# Nanobody design against a Sphingomonadaceae endonuclease domain-containing protein

The target is an endonuclease domain-containing protein from Sphingomonadaceae, possibly a single domain of it: MTLPEGLLWQALRQRPNGFKFRRQHPAGIYILDFYCAVVRLAIEVDGSSHDGPDALRHDAARTHWLTAQGVTVLRITAADILRDLPAVVDHIISHSQRLLPLHRSPCRGGMITSGTRQIAHVPPPAH

The starting nanobody, numbered sequentially along the chain: QVQLQESGGGLVQAGGSLKLSCTASGLTFSLYALGWFRQIARKKREFVASIEPGDGSINYLDSVKGRFIISRDDAKNTLYLQMNSLKPEDTAVYYCAAILLFIGRGTIRLTIYWGQGTQVTVSS

Here is the predicted structure of the unmutated complex.
């Protein structure tokens, strides 16, 4: 774990606003830097293996696969962590709060019945 | 006033070694997470190696693991980076950093002191 990742982990392990994050969470063939299961949110710190266009192409395939699994991916740069860790944490929590109602829908069975392609009526302004 | 100053950079042939030093004034290294970062031309500054305060856990960028050795001497208020088996892709400006993180009651405060940087150039 790089130093910027470690700084973010120290903040996320405090369960900000009650959200629990796990580090180094396995997902298929990938290892997610951080993951909040309640809202299915993955946090990926840019630069952990970044080496130019090939890394960017692999990141896109990773994000596509994770999205197909119902996981939202939020990418954070190491530079932003070092520049303003409190703002990064606030950003992560805001995303988690916006996702929370979608994963606690009382019509979960109805989503499956109305065609599984309707993914929890993700609010258009939230994306 | 806090100042960090790197030294030990220079020009070296591929396969060679250099030892970087970073000396601090105005702060006590033992309280800080210490790290080396590098900036390759026209790229973002990247993490290279770190030592945590307390338990002294050490972390390396994967591409330097086994070649670079970070160490500290708290009595001299000095951080080191021994760089072995140097490659042309290690060419960069190397920065030392002293990092202090406070977390309490919904407050997060991150303080980072950076050095001026020292150039390392590895010729093929």
């Amino acid at each position: 774990m790089t130093l910027p990742e470690g700084l973010l982990w120290q903040a996320l392990r405090q369960r900000p606003n009650g959200f629990k994050f796990r580090r180094q969470h396995p997902a298929g063939i990938y290892i997610l830097d951080f993951y909040c299961a309640v809202v299915r949110l993955a946090i990926e710190v840019d630069g952990s293996s970044h080496d130019g266009p090939d890394a960017l192409r692999h990141d896109a395939a990773r994000t596509h696969w994770l999205t197909a699994q119902g996981v939202t991916v939020l990418r954070i740069t190491a530079a932003d962590i070092l520049r303003d860790l409190p703002a990064v944490v606030d950003h992560i929590i805001s995303h988690s709060q916006r996702l929370l109602p979608l994963h606690r829908s009382p019509c979960r069975g109805g989503m499956i019945t109305s065609g599984t392609r309707q993914i929890a009526h993700v609010p258009p302004p939230a994306h | 006033q806090v100042q960090l100053q790197e030294s030990g950079g220079g020009l070296v042939q591929a396969g060679g070694s250099l030892k970087l030093s970073c000396t601090a004034s105005g702060l006590t290294f033992s309280l800080y997470a210490l790290g080396w970062f590098r900036q390759i031309a026209r790229k973002k500054r990247e993490f290279v190696a770190s030592i945590e305060p307390g338990d002294g856990s050490i972390n390396y960028l994967d591409s330097v693991k086994g070649r670079f050795i970070i160490s500290r001497d708290d009595a001299k208020n000095t951080l080191y980076l021994q760089m072995n088996s140097l490659k042309p892709e290690d060419t960069a400006v190397y920065y030392c950093a002293a990092i202090l993180l406070f977390i309490g009651r919904g407050t997060i405060r991150l303080t980072i002191y950076w050095g001026q940087g020292t150039q390392v150039t590895v010729s093929s």

Every structure and outcome here is a computed prediction, and none rests on measurement.

## CDR3 and its neighbouring loops

What does S50D+L101A+I103L do to the starting design? The mutant underperforms badly in silico. Originally, the binder's Ser50 in CDR2 meets target Leu3, while in CDR3 Leu101 lies against target Leu7 and Gln10, and Ile103 against Gln10, Ala11 and Gln14. The mutant cannot be placed reliably on the target. A charge beside Leu3 or a cavity at 101 could be responsible, but the swaps cannot be judged separately.

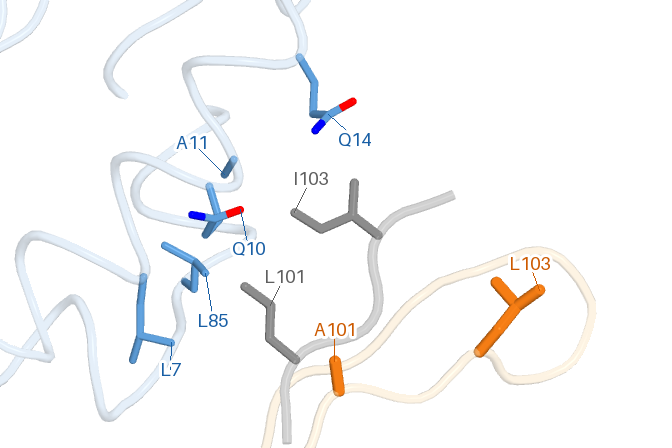
I103L and L101A, overlaid on the earlier pose near target Leu7, Gln10, Ala11 and Gln14, with old side chains gray, new ones orange and target residues blue. Each close-up shows one of several predicted models, with close polar atoms joined by dashes; the text goes by what most predictions agree on, which may be fewer bonds.

How does E52D+I103H compare? It is far inferior by the score, and its binding position is uncertain. The binder's Glu52 only grazes target Leu3, so suspicion falls more on 103, where a flat, polar histidine may fit the target helix less well than isoleucine.

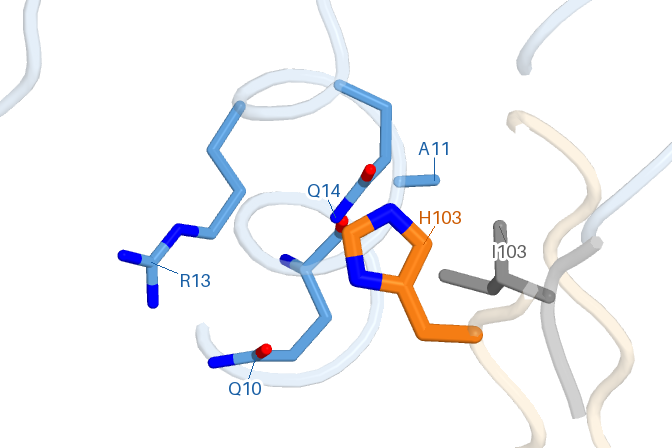
I103H, overlaid on the earlier pose beside target Gln10, Ala11 and Gln14.

Does L31F, in CDR1, make a difference? Predicted binding is about the same. Neither leucine nor phenylalanine keeps in touch with the target, so the ring apparently has nothing to work with. The start remains the working design.

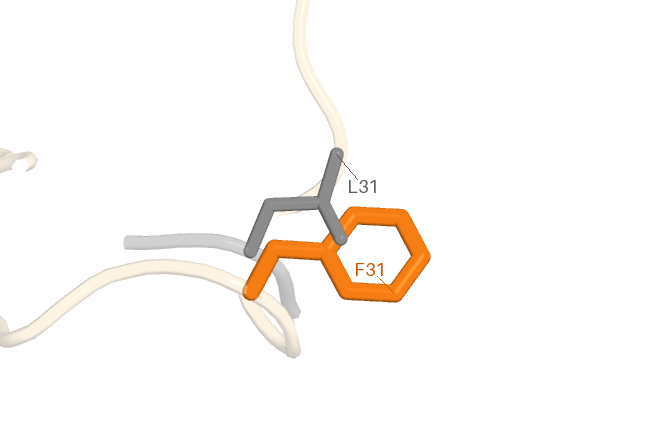
L31F, with no target residue near enough to be drawn.

## The aliphatic side chains of CDR3

What follows from I108V, the removal of one carbon? This swap is predicted to diminish binding. The binder's Ile108 spans target Leu85, Pro86 and Val89, whereas valine reaches only Leu85. Binder Ile103 also loses target Ala11. Isoleucine's extra length seems to matter for covering this nonpolar helical patch.

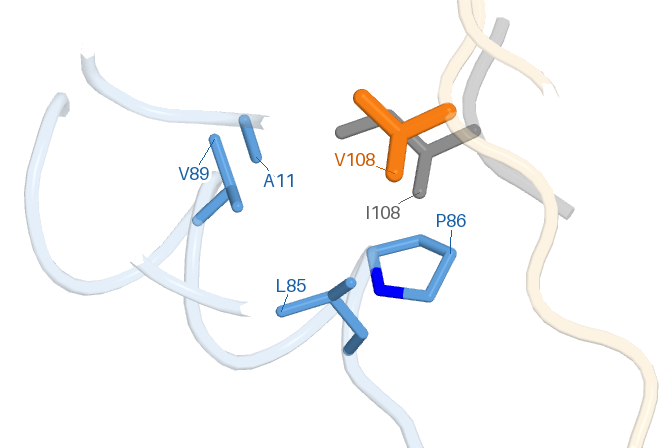
I108V beside target Ala11, Leu85, Pro86 and Val89.

What about the larger rings of I103W+I112F? The mutant is far inferior by the score. In the working design, Ile103 sits along target Gln10, Ala11 and Gln14, and Ile112 rests on target Leu82. No dependable arrangement emerges with the rings in place. Either might crowd a site that accommodates isoleucine.

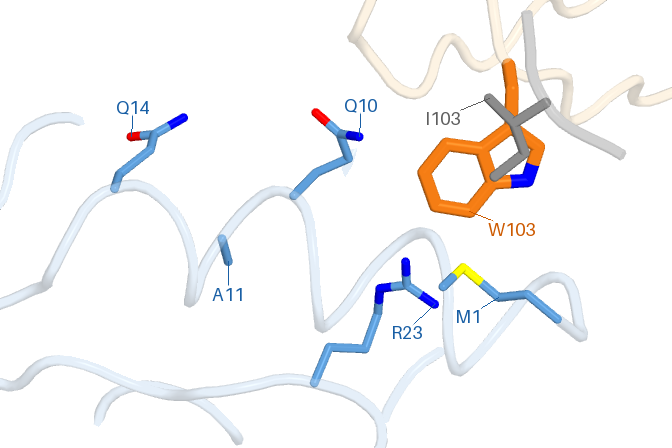
I103W with nearby target residues, including Gln10, Ala11 and Gln14.

How does I108K+L110F fare? It underperforms by a wide margin in silico, leaving no trustworthy contacts to inspect. The binder's Leu110 ordinarily bridges target Leu7, Leu82 and Leu85, next to the patch covered by Ile108. Lysine brings a charge to this greasy surface and phenylalanine changes the shape presented to it, and either could be costly.

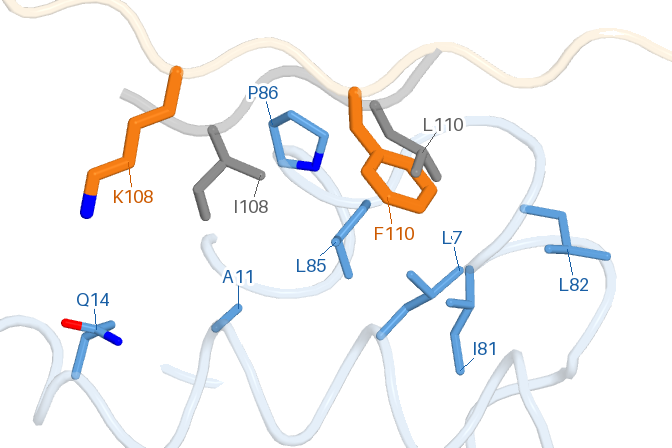
L110F and I108K, overlaid on the earlier pose near target Leu7, Leu82, Leu85 and Pro86.

Where does E52M+I99A+L101F leave the design? It is predicted to diminish binding sharply, and the complex is no longer modelled with confidence. Binder Glu52 has little contact to lose, but Ile99 covers target Leu3 and Leu7, and Leu101 covers Leu7 and Gln10. Shrinking one while enlarging the other may spoil their shared fit around Leu7.

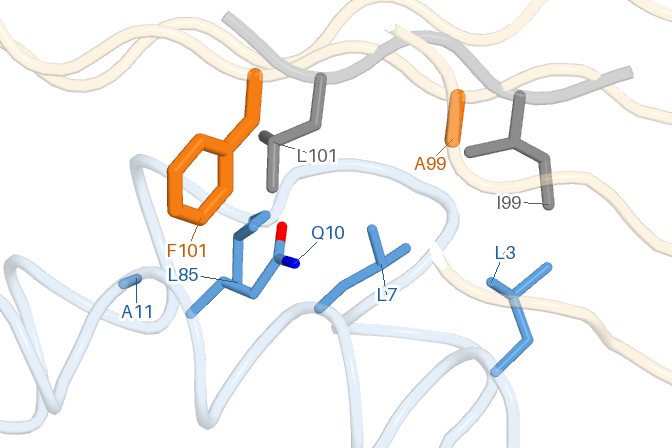
L101F and I99A near target Leu3, Leu7 and Gln10.

And what of G54D+I99V? This mutant outperforms the start in silico and becomes the working design. Position 54 in CDR2 makes no lasting target contact as glycine or aspartate. Binder Val99 keeps target Leu7 but gives up the contact that isoleucine had with Leu3. The contacts do not explain the gain, and neither swap can claim it alone.

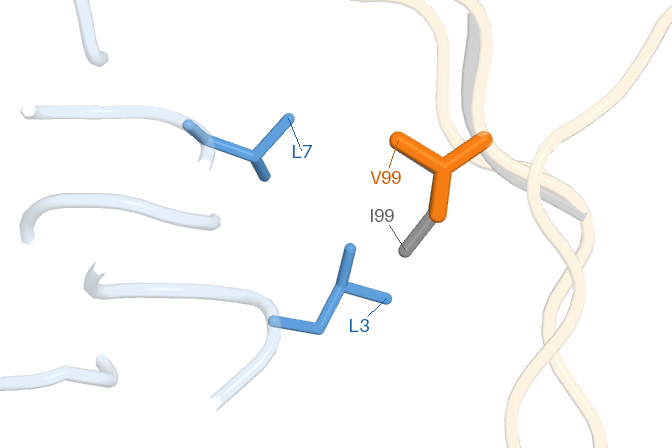
I99V beside target Leu3 and Leu7.

What happens with N59S+L101I+I108Y? The result is far inferior by the score. Binder Asn59 merely brushes target Met1, while serine forms a hydrogen bond to its backbone. Ile101 retains target Leu7 and Gln10 but loses Leu85, which Leu101 reaches in the working design. Tyr108 keeps Leu85, Pro86 and Val89 and adds Ala11, which binder Ile103 loses.

Elsewhere, binder Lys44 gains contact with target Ala79 and a salt bridge to Asp80, and Val99 reaches Leu3. These contacts do not account for so large a drop, and they show that a busier interface need not be a better one.

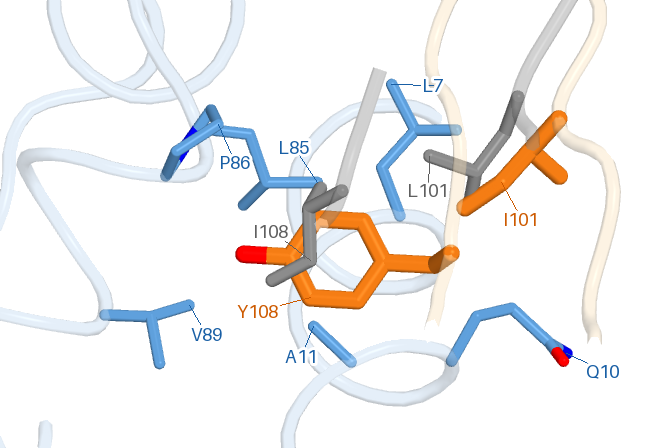
I108Y and L101I among target Leu7, Gln10, Ala11, Leu85, Pro86 and Val89.

What does L110Y do by itself? The mutant underperforms severely in silico. The binder's Leu110 nestles among target Leu7, Leu82 and Leu85, and with tyrosine there the nanobody finds no convincing placement. In this design, the longer ring with its polar hydroxyl is apparently hard to accommodate.

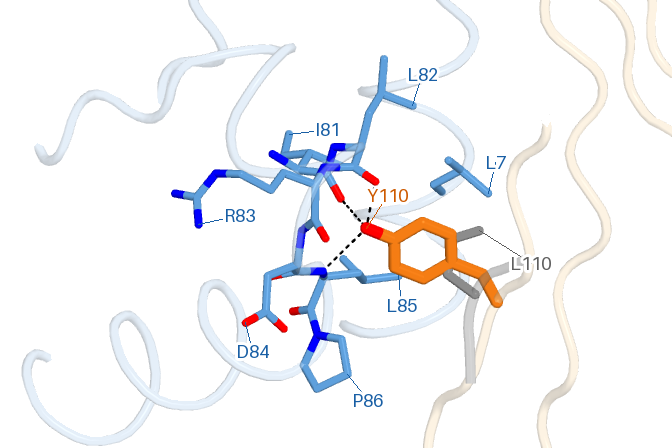
L110Y near target Leu7, Leu82, Leu85 and Pro86.

## Position 33 in CDR1

How does the design respond to A33Y? The swap is predicted to boost binding, and it joins the working design. The binder's Ala33 hardly reaches target Leu3, while tyrosine lies against both Leu3 and Leu7. The ring probably fills spare room and buries more of these leucines. As the only change, it can take the credit.

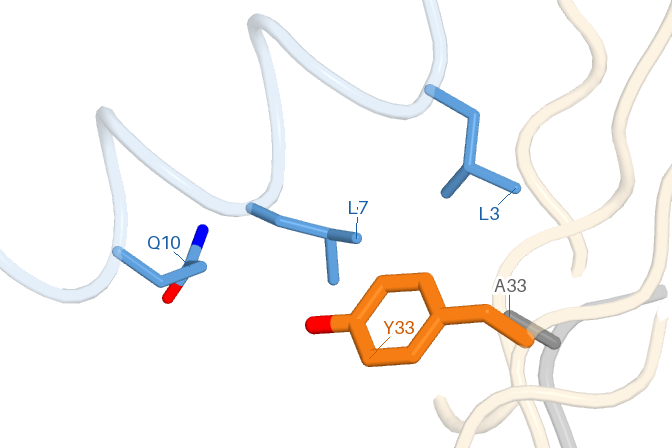
A33Y beside target Leu3, Leu7 and Gln10.

What if that position then receives Y33D? This mutant is far inferior by the score, with no credible model of the complex. Aspartate removes the ring that covers target Leu3 and Leu7 and puts a charge in its place. Since the design holds its position with alanine here, lost bulk is unlikely to be the whole story, and the charge is a likely culprit.

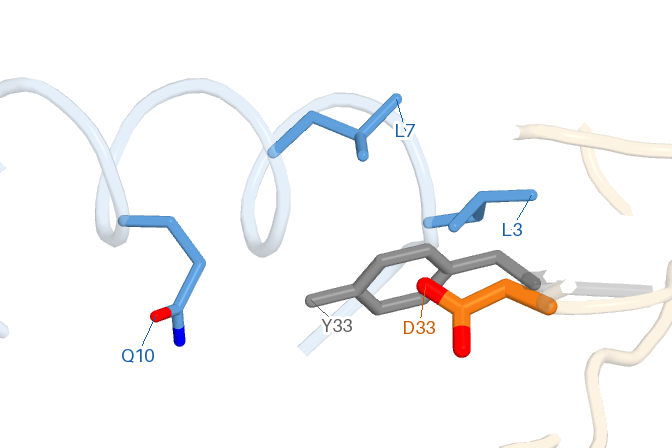
Y33D, overlaid on the earlier pose near target Leu3, Leu7 and Gln10.

How does Y33F+L110M measure up? It performs about equally in silico, so the working design stays. Binder Phe33 keeps target Leu3 and Leu7 and adds Gln10. Met110 touches Leu82 and Leu85, where Leu110 in the working design touches Leu7 and Leu85. Binder Leu101 also picks up Leu85, while Ile103 loses Gln14. Unless the swaps offset each other, the ring at 33 seems to matter more than its hydroxyl.

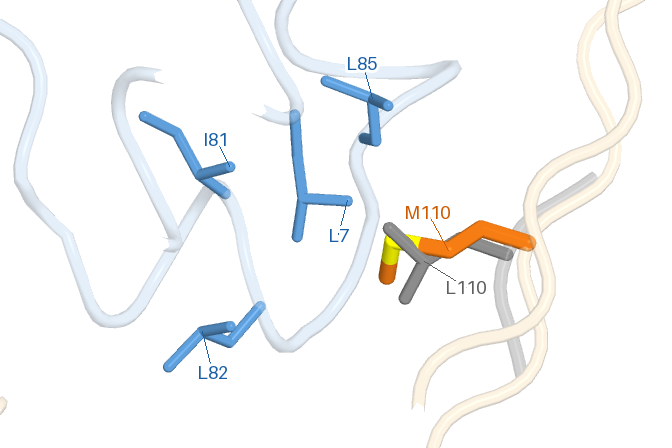
L110M among target Leu7, Ile81, Leu82 and Leu85.

## CDR3 across the target's helices

What comes of L101A+I103V+I112D? The mutant is predicted to diminish binding greatly, and how it would sit is unclear. Shortening binder Leu101 and Ile103 probably thins their cover of the target helix from Leu7 to Gln14. Ile112 only skims target Leu82 at this stage, but aspartate would put a charge near that nonpolar side chain.

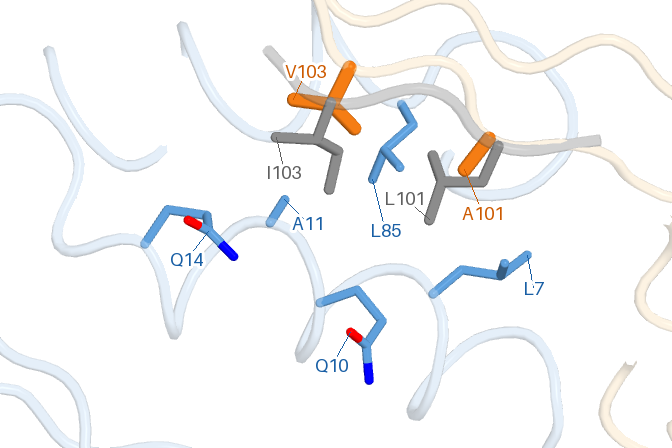
I103V and L101A, overlaid on the earlier pose near target Leu7, Gln10, Ala11 and Gln14.

What is the effect of P53R+R105P+L110Y? The mutant is superior by the score and becomes the working design. Neither position 53 in CDR2 nor 105 in CDR3 has a persistent target contact, before or after. Compared with leucine, Tyr110 leaves target Leu7, keeps Leu85, adds Leu82 and Pro86, and forms a hydrogen bond to the backbone of Leu82. Binder Asn59 gains a hydrogen bond to the backbone of target Met1, Leu101 trades Leu7 for Leu85, and Ile108 loses Leu85.

L110Y alone fared very poorly earlier, so its effect appears to depend on the surrounding sequence. Tyr33, Arg53 and Pro105 are all new since then. Proline might reshape CDR3 to admit the ring, but no mutant isolates that effect.

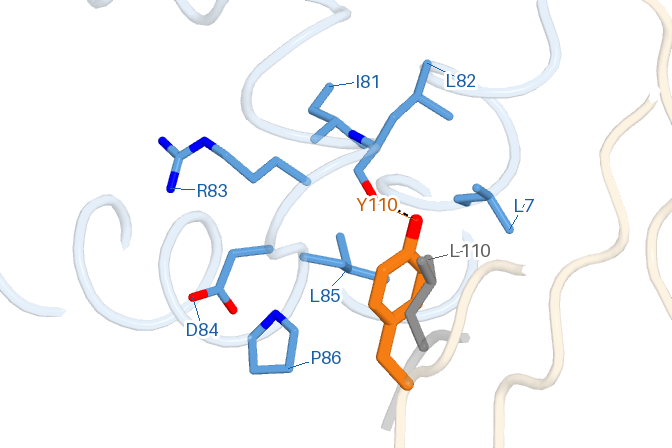
L110Y beside target Leu7, Leu82, Leu85 and Pro86.

How does Y33A+I108G+Y110F turn out? It underperforms heavily in silico and has no reliable placement. The swaps remove the binder's ring over target Leu3, Leu7 and Gln10, its side chain against Pro86 and Val89, and the hydroxyl that presumably bonds to the backbone of Leu82. Earlier single swaps suggest that the losses at 33 and 108 both hurt, so the hydroxyl's worth remains unknown.

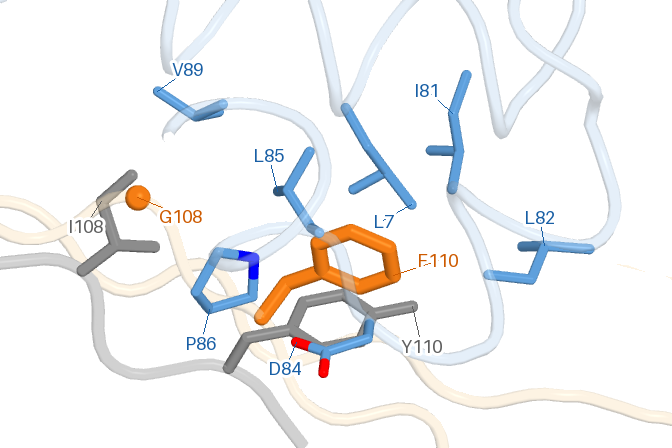
Y110F and I108G, overlaid on the earlier pose near target Leu82, Leu85, Pro86 and Val89.

What does S50G+L101F+I108N bring? It is far inferior by the score, and its orientation on the target is unresolved. Binder Ser50 has only a faint contact with target Leu3 to lose. Phenylalanine may crowd the place of Leu101 between target Gln10 and Leu85, and polar asparagine seems a poor substitute for Ile108 against Pro86 and Val89.

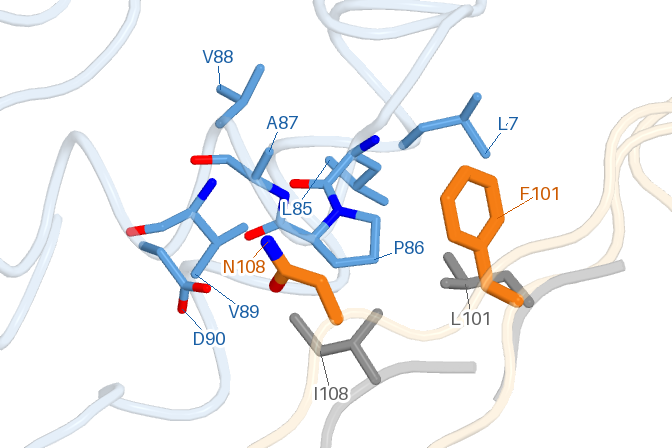
I108N and L101F, overlaid on the earlier pose near target Leu7, Leu85, Pro86 and Val89.

## What the target wants

The best design overall carries A33Y+P53R+G54D+I99V+R105P+L110Y. It is far superior to the start by the score, and its interface is predicted with confidence.

Its sequence is: QVQLQESGGGLVQAGGSLKLSCTASGLTFSLYYLGWFRQIARKKREFVASIERDDGSINYLDSVKGRFIISRDDAKNTLYLQMNSLKPEDTAVYYCAAVLLFIGPGTIRYTIYWGQGTQVTVSS

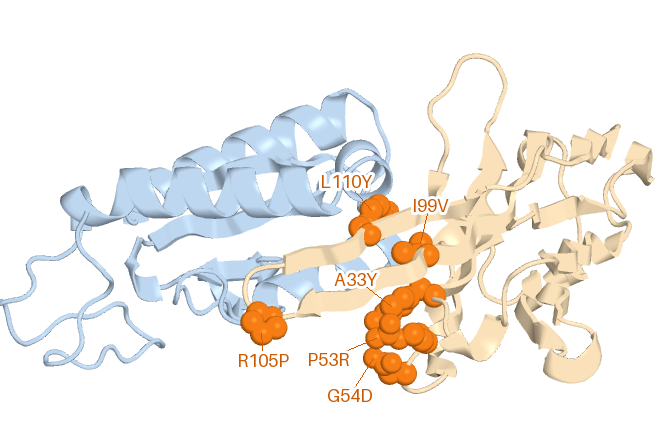
The whole final complex, with the target pale blue, the binder pale orange and the side chains that differ from the start as orange spheres.

The predictions favor a largely nonpolar binder surface spanning two target patches, one from Leu3 to Gln14 and the other from Leu82 to Val89. On the first, they favor an aromatic ring at binder position 33 over Leu3, Leu7 and Gln10. Medium aliphatic side chains continue the cover, with Val99 against Leu7, Leu101 between Gln10 and Leu85, and Ile103 along Gln10, Ala11 and Gln14. Every mutant altering 101 or 103 fares much worse, though each also carries other swaps.

On the second patch, binder position 108 is best served by isoleucine, which reaches Pro86 and Val89 where valine falls short. Position 110 accepts leucine and apparently methionine. Tyrosine there adds a hydrogen bond to the backbone of Leu82, but is favored only in the company of Tyr33, Arg53 and Pro105.

Around these, the binder's framework Phe37 meets target Leu3, Pro4 and Leu82, and Phe47 meets Thr2 and Leu3, while Trp114 joins Ile112 against Leu82. None of these framework aromatics is varied, so their importance is inferred from contacts. Binder Asn59 supplies a hydrogen bond to the backbone of Met1 at the edge.

The predictions argue against aspartate at 33 and a shorter side chain at 108. Less directly, they discourage charges facing the target's leucines, polar residues at 108, and cutting back or enlarging the aliphatic side chains at 101 and 103.